# Editing a minibinder against a minor capsid protein

The target was a minor capsid protein, or possibly one domain of it: MSLDFLDSVMDAIENNVDLKDMKLRTAILKPESIALLLTPNNDKQGYQDGSYERSFSFNLNASSKQEMKVIDVLNAISAYFDNAEIDSIQSQNGSFVLEDKETTSVTNIVSVSDDGTFIYSAGFKIKLYIESEEK

The starting design was a minibinder of 94 residues: SLSYEERVEKAVEIAKRVAREVLGIEVEAVKIPVEKDDKIEIKLLVREPKKVLDLRFLDPELTLIELIVATPKGRKIVYRVRPDGTVTEVYEER

A model of the two together, with the target as the first chain:
Amino acid sequence: MSLDFLDSVMDAIENNVDLKDMKLRTAILKPESIALLLTPNNDKQGYQDGSYERSFSFNLNASSKQEMKVIDVLNAISAYFDNAEIDSIQSQNGSFVLEDKETTSVTNIVSVSDDGTFIYSAGFKIKLYIESEEK
Amino acid sequence: SLSYEERVEKAVEIAKRVAREVLGIEVEAVKIPVEKDDKIEIKLLVREPKKVLDLRFLDPELTLIELIVATPKGRKIVYRVRPDGTVTEVYEER
Repeated sequence: MSLDFLDSVMDAIENNVDLKDMKLRTAILKPESIALLLTPNNDKQGYQDGSYERSFSFNLNASSKQEMKVIDVLNAISAYFDNAEIDSIQSQNGSFVLEDKETTSVTNIVSVSDDGTFIYSAGFKIKLYIESEEK
Repeated sequence: SLSYEERVEKAVEIAKRVAREVLGIEVEAVKIPVEKDDKIEIKLLVREPKKVLDLRFLDPELTLIELIVATPKGRKIVYRVRPDGTVTEVYEER
């Protein structure tokens, strides 16, 4: 079974935060979008059945010509992420249990392009218990 | 003196008892770390709702236990417990 925590996190954000018509997506940042960029951490702890714990860090980079829109959306995501209950973010296939979550950096500017496009970023971290393959 | 494997078997029995006595729950699975250590730190898998709990033995003789439960807001409630399930201390930490 595949590890579906990205889908779960993205669904939780989309269902609970007004993204002001910005599209939440993975990796590639496009105009009027919020891109999630993932980095696994080097903290894996294993159990004898092949299950393990691991943290994942990620950034949300938001792009728009409307600077305050970008800031407001990322701040709303951060507020949601800080206040959400841990058990409100669940796997659809049983592959993980969320153990902890936090905002790791406040909304900050990344760039302003010549055409007036603003990119802002906010940082987050989650800790997962990840199930072994089913027997 | 007990071998590591014997201590693990005893630890599993104690963990299931502690979960039942302290929280009134039946543990679905007990997860044993790959790394062998004098301290046994295990995860308890519970369903409905699906959760994991941490349980650690603070001594090799398995007489001093911490059962650690996350609150919905991510703080930890720590129960200090004897092997028979008697709670001796409860406190909260981040």

The site lay largely on the target's strands, including Gly46, Tyr47, Glu53, Val97, Glu99 and Tyr129. Around them were Gln48, Asp49, Glu85 and Glu131 in loops and Ile86 in a helix, making a surface that mixed aromatic rings with acidic side chains.

Every structure and binding outcome here was predicted by computer, and none was measured. Each mutant was built from and compared with the best design so far, called the reference. All edits were in the binder.

## Ile32Val + Lys50Gly + Val52Ala + Arg94Ser

This mutant was expected to be a much weaker binder than the starting design, which remained the reference. It could not be docked with confidence. Binder Ile32 had lain against target Gln48, and Val52 against target Val97, Glu99 and Tyr129. Lys50 and Arg94 had formed salt bridges with target Glu131 and Asp100, respectively. Shrinking all four probably sacrificed both packing and charge pairing.

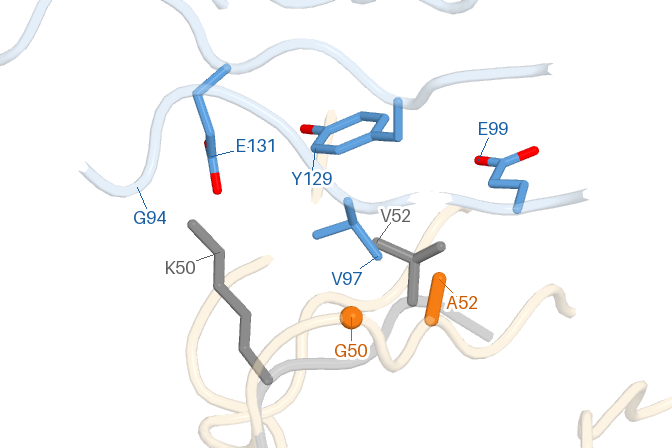
Val52Ala and Lys50Gly overlaid on the reference pose, with old side chains in gray, new ones in orange, and target Gly94, Val97, Glu99, Tyr129 and Glu131 in blue. Only one of the repeated predictions is pictured each time, with dashes for its possible hydrogen bonds; the discussion ignores those that don't recur across predictions.

## Lys50Gly + Arg94Leu

Predicted affinity fell sharply, and no reliable pose emerged. Besides its salt bridge, the binder's loop residue Lys50 had packed against target Val97 and hydrogen-bonded to the backbone of target Gly94. Glycine has no side chain for these tasks, and leucine cannot pair with an aspartate as Arg94 had. Either edit could have been responsible.

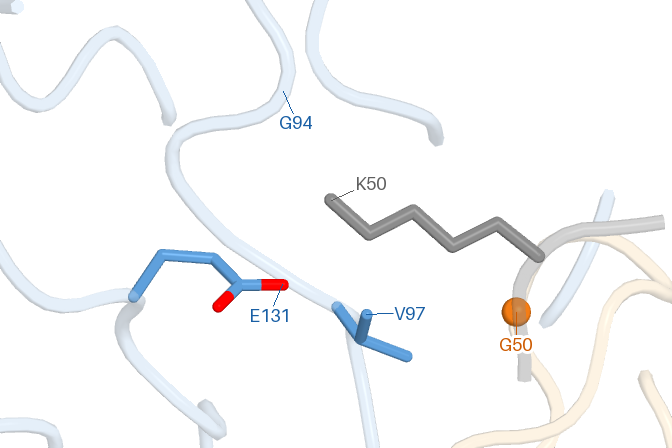
Lys50Gly overlaid on the reference pose, beside target Gly94, Val97 and Glu131.

## Leu45Val + Ala70Val

By the model, this mutant was more likely to bind, and it became the reference. On the binder's second strand, Leu45 had only grazed target Glu131, whereas Val45 packed against target Tyr129. On the fourth strand, Val70 just reached target Glu99, where alanine had made no lasting contact. Valine suits β-strands, so both firmer strands and the new aromatic contact may have helped.

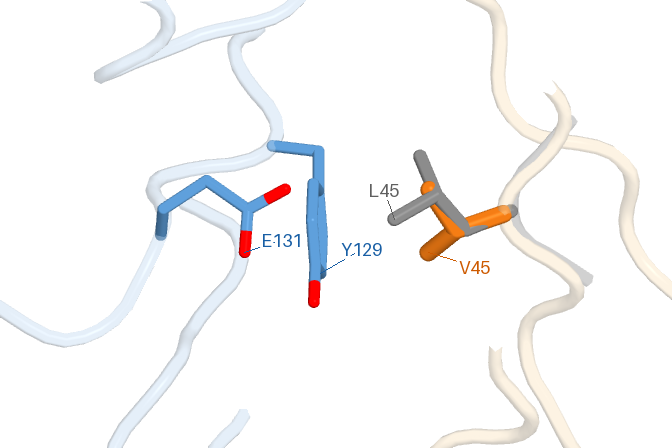
Leu45Val with target Tyr129 and Glu131.

## Tyr4His + Val34Ile + Lys51His + Val52Thr

The model rated this mutant far less likely to bind and found no convincing placement for it. Binder Val34 had nestled against target Gly46 and Tyr47, sharing a backbone hydrogen bond with the glycine, while Tyr4 and Lys51 had only skimmed the target. Isoleucine might have crowded position 34, or threonine's hydroxyl might have spoiled the packing at 52, but the effects could not be separated.

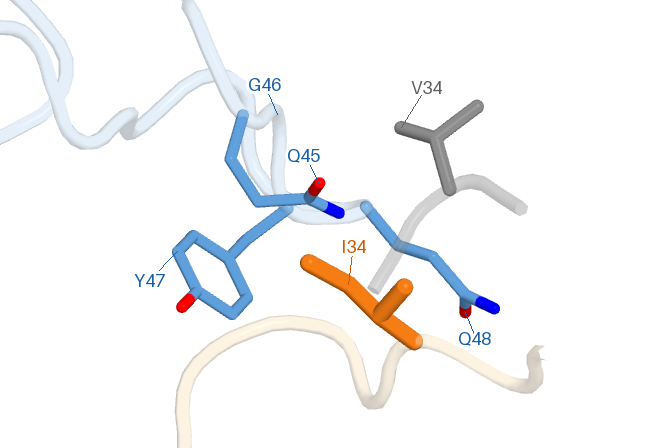
Val34Ile overlaid on the reference pose, near target Gln45, Gly46, Tyr47 and Gln48.

## Ile32Arg + Pro33Ala

A much weaker binder was expected from this pair, and its pose was uncertain. Binder Ile32 had met target Gln48 backbone to backbone, while Pro33 had rested on target Tyr47. Proline restricts the chain and its ring packs well against aromatics, so replacing it and its neighbor may have loosened this loop.

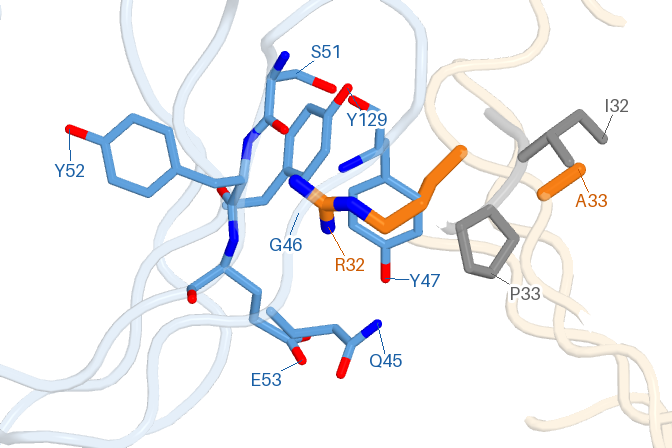
Ile32Arg and Pro33Ala overlaid on the reference pose, with target residues including Gly46, Tyr47 and Tyr129.

## Ile25Val + Ile65Val

Predicted affinity was essentially unchanged, and the reference was kept. Neither the loop position 25 nor the strand position 65 touched the target consistently, before or after. Removing a methyl group from each appeared to matter little.

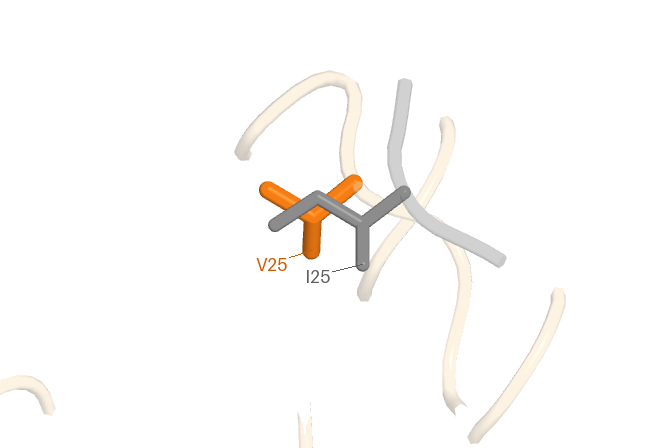
Ile25Val, with no target residue near enough to draw.

## Ile32Tyr + Val45Ala + Val70Tyr + Gly74Lys

This combination was far less likely to bind, by the model, and had no dependable pose. Alanine shortened the side chain that had packed against target Tyr129. The other edits added bulk beside target Gln48, Glu99 and Ile86, respectively. Lost packing and crowding were both plausible causes.

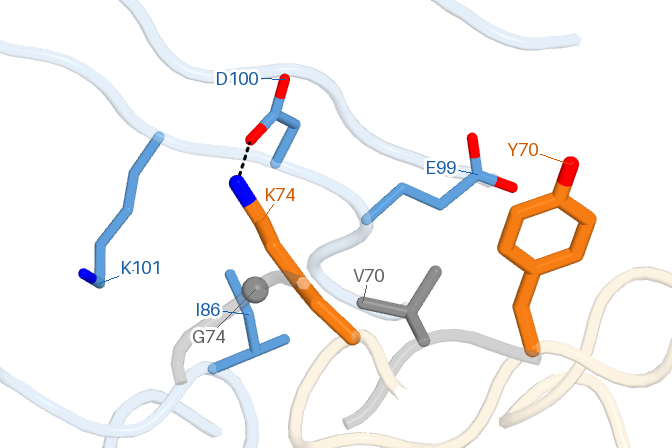
Gly74Lys and Val70Tyr near target Ile86, Glu99, Asp100 and Lys101.

## Ile25Val + Glu28Asp

The mutant was expected to bind about as well as the reference and did not replace it. Position 28, on the binder's first strand, kept its negative charge and, like position 25, remained without a steady partner on the target.

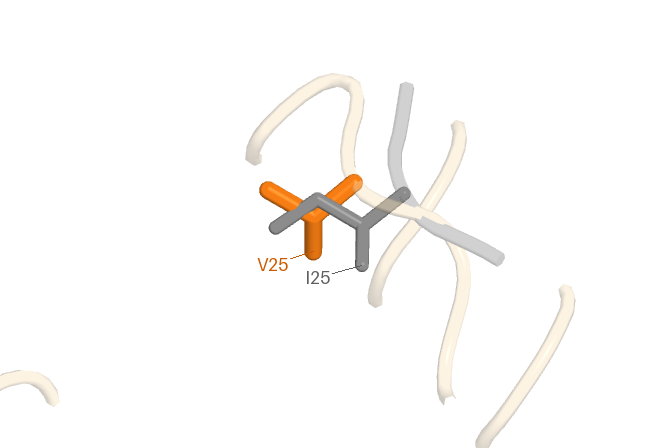
Ile25Val, with no target residue within drawing range.

## Ile25Val + Lys31Leu

Predicted affinity was much lower. Leu31, on the first strand, still packed against target Tyr47 and Tyr129, but the salt bridge from Lys31 to target Asp49 was gone. Binder Lys43 also lost its packing on target Tyr129 and came near the like-charged target Lys127, while Lys50 lost its bond to target Gly94. Since Ile25Val had appeared in two neutral mutants, Lys31Leu was the likely cause, perhaps because it left Asp49 unpaired.

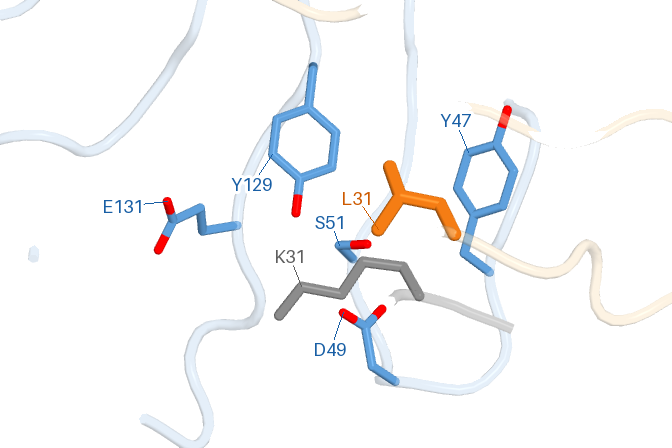
Lys31Leu with target Tyr47, Asp49, Ser51, Tyr129 and Glu131.

## Lys31His + Lys50Phe

These edits gave what was expected to be a far weaker binder, with no trustworthy pose. They removed the lysines that had paired with target Asp49 and Glu131. Histidine is mostly uncharged at neutral pH and phenylalanine is nonpolar, so neither was likely to satisfy those acids.

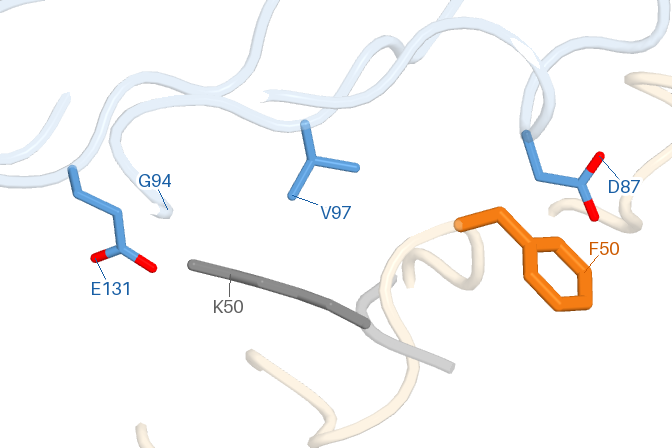
Lys50Phe overlaid on the reference pose, near target Asp87, Gly94, Val97 and Glu131.

## Glu28Asp + Glu41Asp

Predicted affinity rose, making this mutant the new reference. Asp28 stayed clear of the target. Asp41, on the second strand, brushed target Tyr47 where glutamate had made no steady contact, and the binder's helical Tyr4 gained a hydrogen bond to target Gln48. The earlier neutral result with Glu28Asp pointed toward Glu41Asp, although these small contact changes did not fully explain the gain.

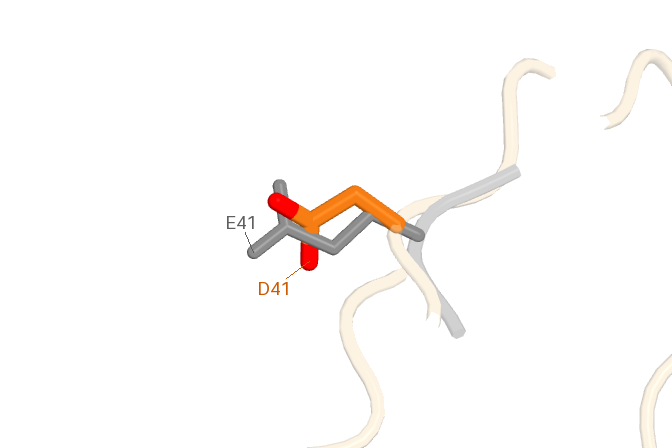
Glu41Asp, with no target residue close enough to be shown.

## Ala29Lys + Lys31Ala + Ile40Leu + Lys51Ser

This mutant was expected to be a stronger binder, and all four edits were carried into the reference. Ala31 kept only the packing on target Tyr47. However, Lys29, replacing an alanine with no stable contact, formed salt bridges with target Asp49 and Glu131 and a hydrogen bond with target Tyr129. Leu40 stayed off the interface, Ser51 touched target Val97 as lightly as lysine had, and Lys50 lost its bond to target Gly94.

Residues two apart on a strand point the same way, so the positive charge had in effect moved along one face of the binder. That probably explained why losing Lys31 was tolerated here, unlike in the leucine and histidine mutants.

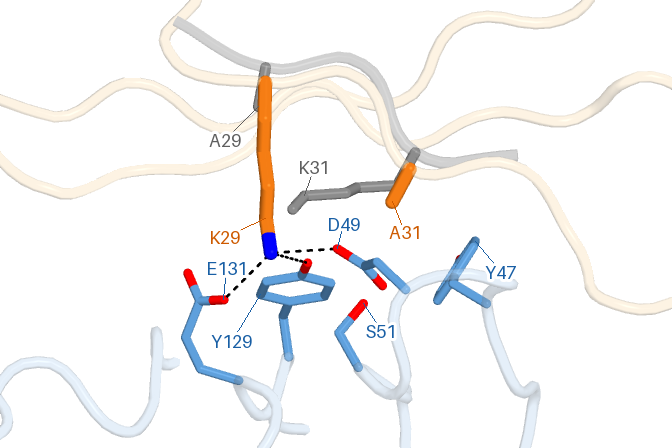
Lys31Ala and Ala29Lys with target Tyr47, Asp49, Ser51, Tyr129 and Glu131.

## Pro33Ala + Val45Ser

Binding became much less likely, by the model. Ala33 still packed on target Tyr47 but lost the backbone hydrogen bond with target Gln48, and Ser45 only grazed target Tyr129 and Glu131. Binder Ile32 lost its packing on target Gln48, Val34 its backbone bond to target Gly46, and Lys29 its salt bridge to target Asp49. Losses on both sides of position 33 suggested that proline had been shaping the whole segment.

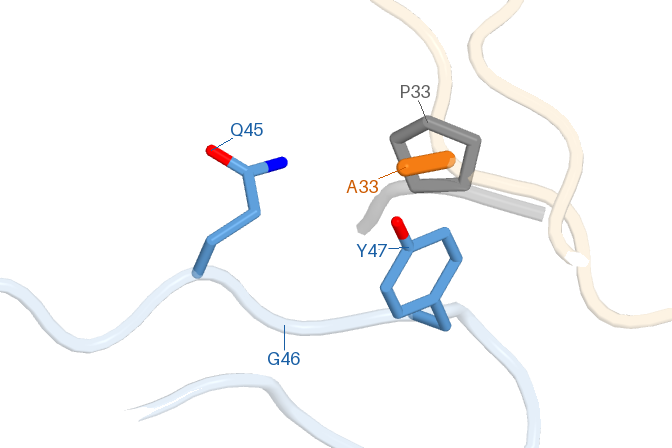
Pro33Ala beside target Gln45, Gly46 and Tyr47.

## Ala31Pro + Pro72Gly

The mutant's predicted affinity was far below that of the reference. Pro31 added contact with target Tyr129, but binder Lys43 lost its packing on that ring. In another loop, Gly72 gave up the packing on target Glu85 and the backbone pairing with target Ile86, making a backbone hydrogen bond to Glu85 instead. Proline may have distorted the strand, or glycine may have left the loop too flexible.

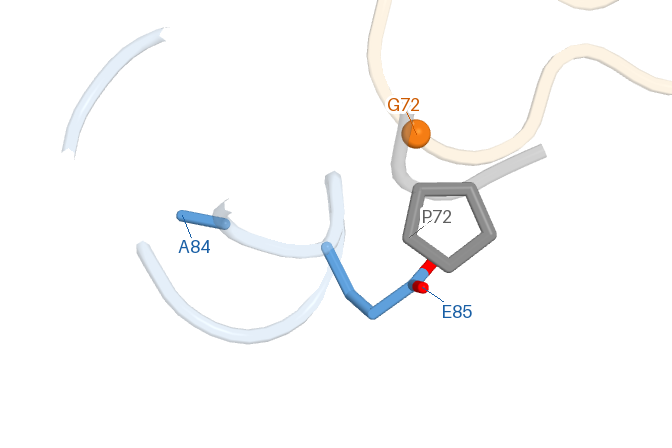
Pro72Gly near target Ala84 and Glu85, with the old binder overlaid on the new pose.

## Glu35Lys + Lys73Gln

By the model, this mutant was about as likely to bind as the reference, which stayed in place. Lys35 lost the hydrogen bond that glutamate had made to target Gln45. Gln73 kept a faint contact with target Glu85 but no longer reached target Asn83. These loop contacts seemed dispensable, unless the two edits offset each other.

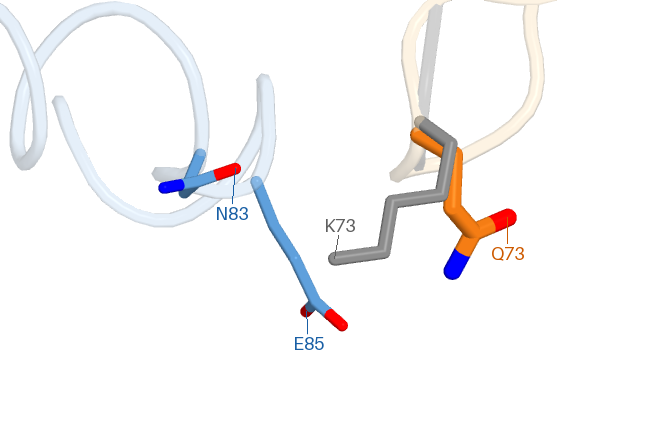
Lys73Gln with target Asn83 and Glu85.

## Val45Ser + Pro72His

A weaker binder was expected here. His72 preserved both the packing on target Glu85 and the backbone bond to target Ile86, while Ser45 again made only slight contact with target Tyr129. This pointed to the small polar serine as the likelier cause, though a cost from histidine could not be excluded.

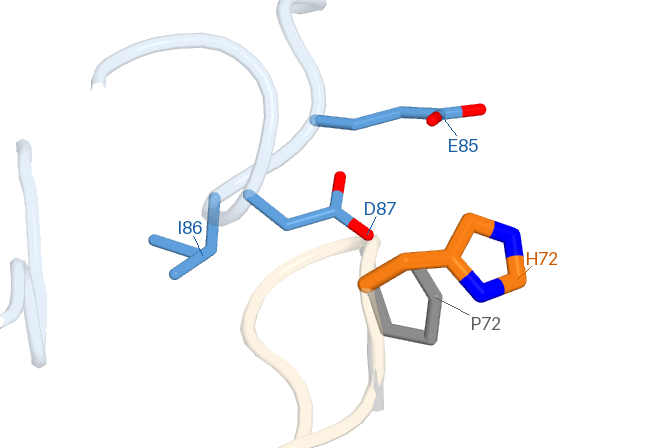
Pro72His beside target Glu85, Ile86 and Asp87.

## Tyr4Ile + Glu35Lys + Lys43Phe + Ser51Asp

Predicted affinity dropped steeply, and the model could not settle on a pose. Binder Lys43, on the second strand, had packed against target Tyr47 and Tyr129 while pairing with target Glu53 and Glu99. Phenylalanine could offer packing but no charge. Ile4 could not keep tyrosine's hydrogen bond to target Gln48, and Asp51 added negative charge near an acidic surface. Glu35Lys had been tolerated earlier, leaving the other three as the main suspects.

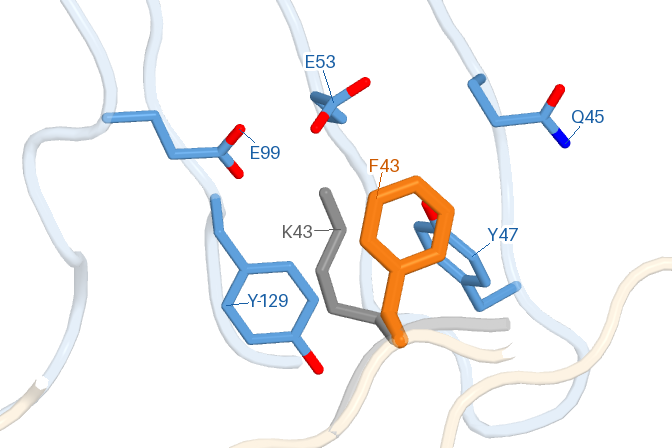
Lys43Phe overlaid on the reference pose, near target Gln45, Tyr47, Glu53, Glu99 and Tyr129.

## The best design and what the target favored

The best design carried Glu28Asp + Ala29Lys + Lys31Ala + Ile40Leu + Glu41Asp + Leu45Val + Lys51Ser + Ala70Val. It had a confidently modelled interface and was expected to be a much stronger binder than the starting design.

Its sequence was: SLSYEERVEKAVEIAKRVAREVLGIEVDKVAIPVEKDDKLDIKLVVREPKSVLDLRFLDPELTLIELIVVTPKGRKIVYRVRPDGTVTEVYEER

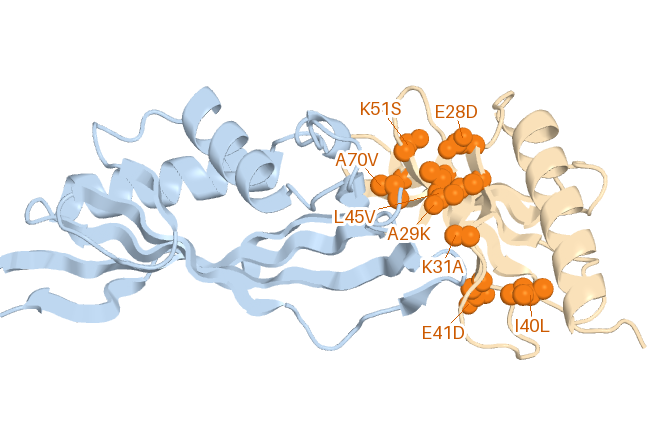
The final complex, with the target in pale blue, the binder in pale orange and side chains differing from the start as orange spheres.

The predictions favored lysines facing the target's acids: binder Lys29 at Asp49 and Glu131, Lys43 at Glu53 and Glu99, and Lys50 at Glu131. A small residue at binder position 31 was accepted when Lys29 supplied the charge.

They also favored compact nonpolar side chains around the target's tyrosines, with binder Val45 and Val52 against Tyr129, and Pro33 and Val34 against Tyr47. Binder Ile32 and Val34 paired with the backbone of target Gln48 and Gly46, and Pro72 with that of target Ile86. Binder positions 25, 35, 65 and 73 appeared tolerant of the edits tried.

Although most edits were tested only in combination, the predictions argued against removing an interface lysine without replacing its charge, disturbing binder residues 32 to 34, putting serine or alanine at 45, or placing glycine at 72.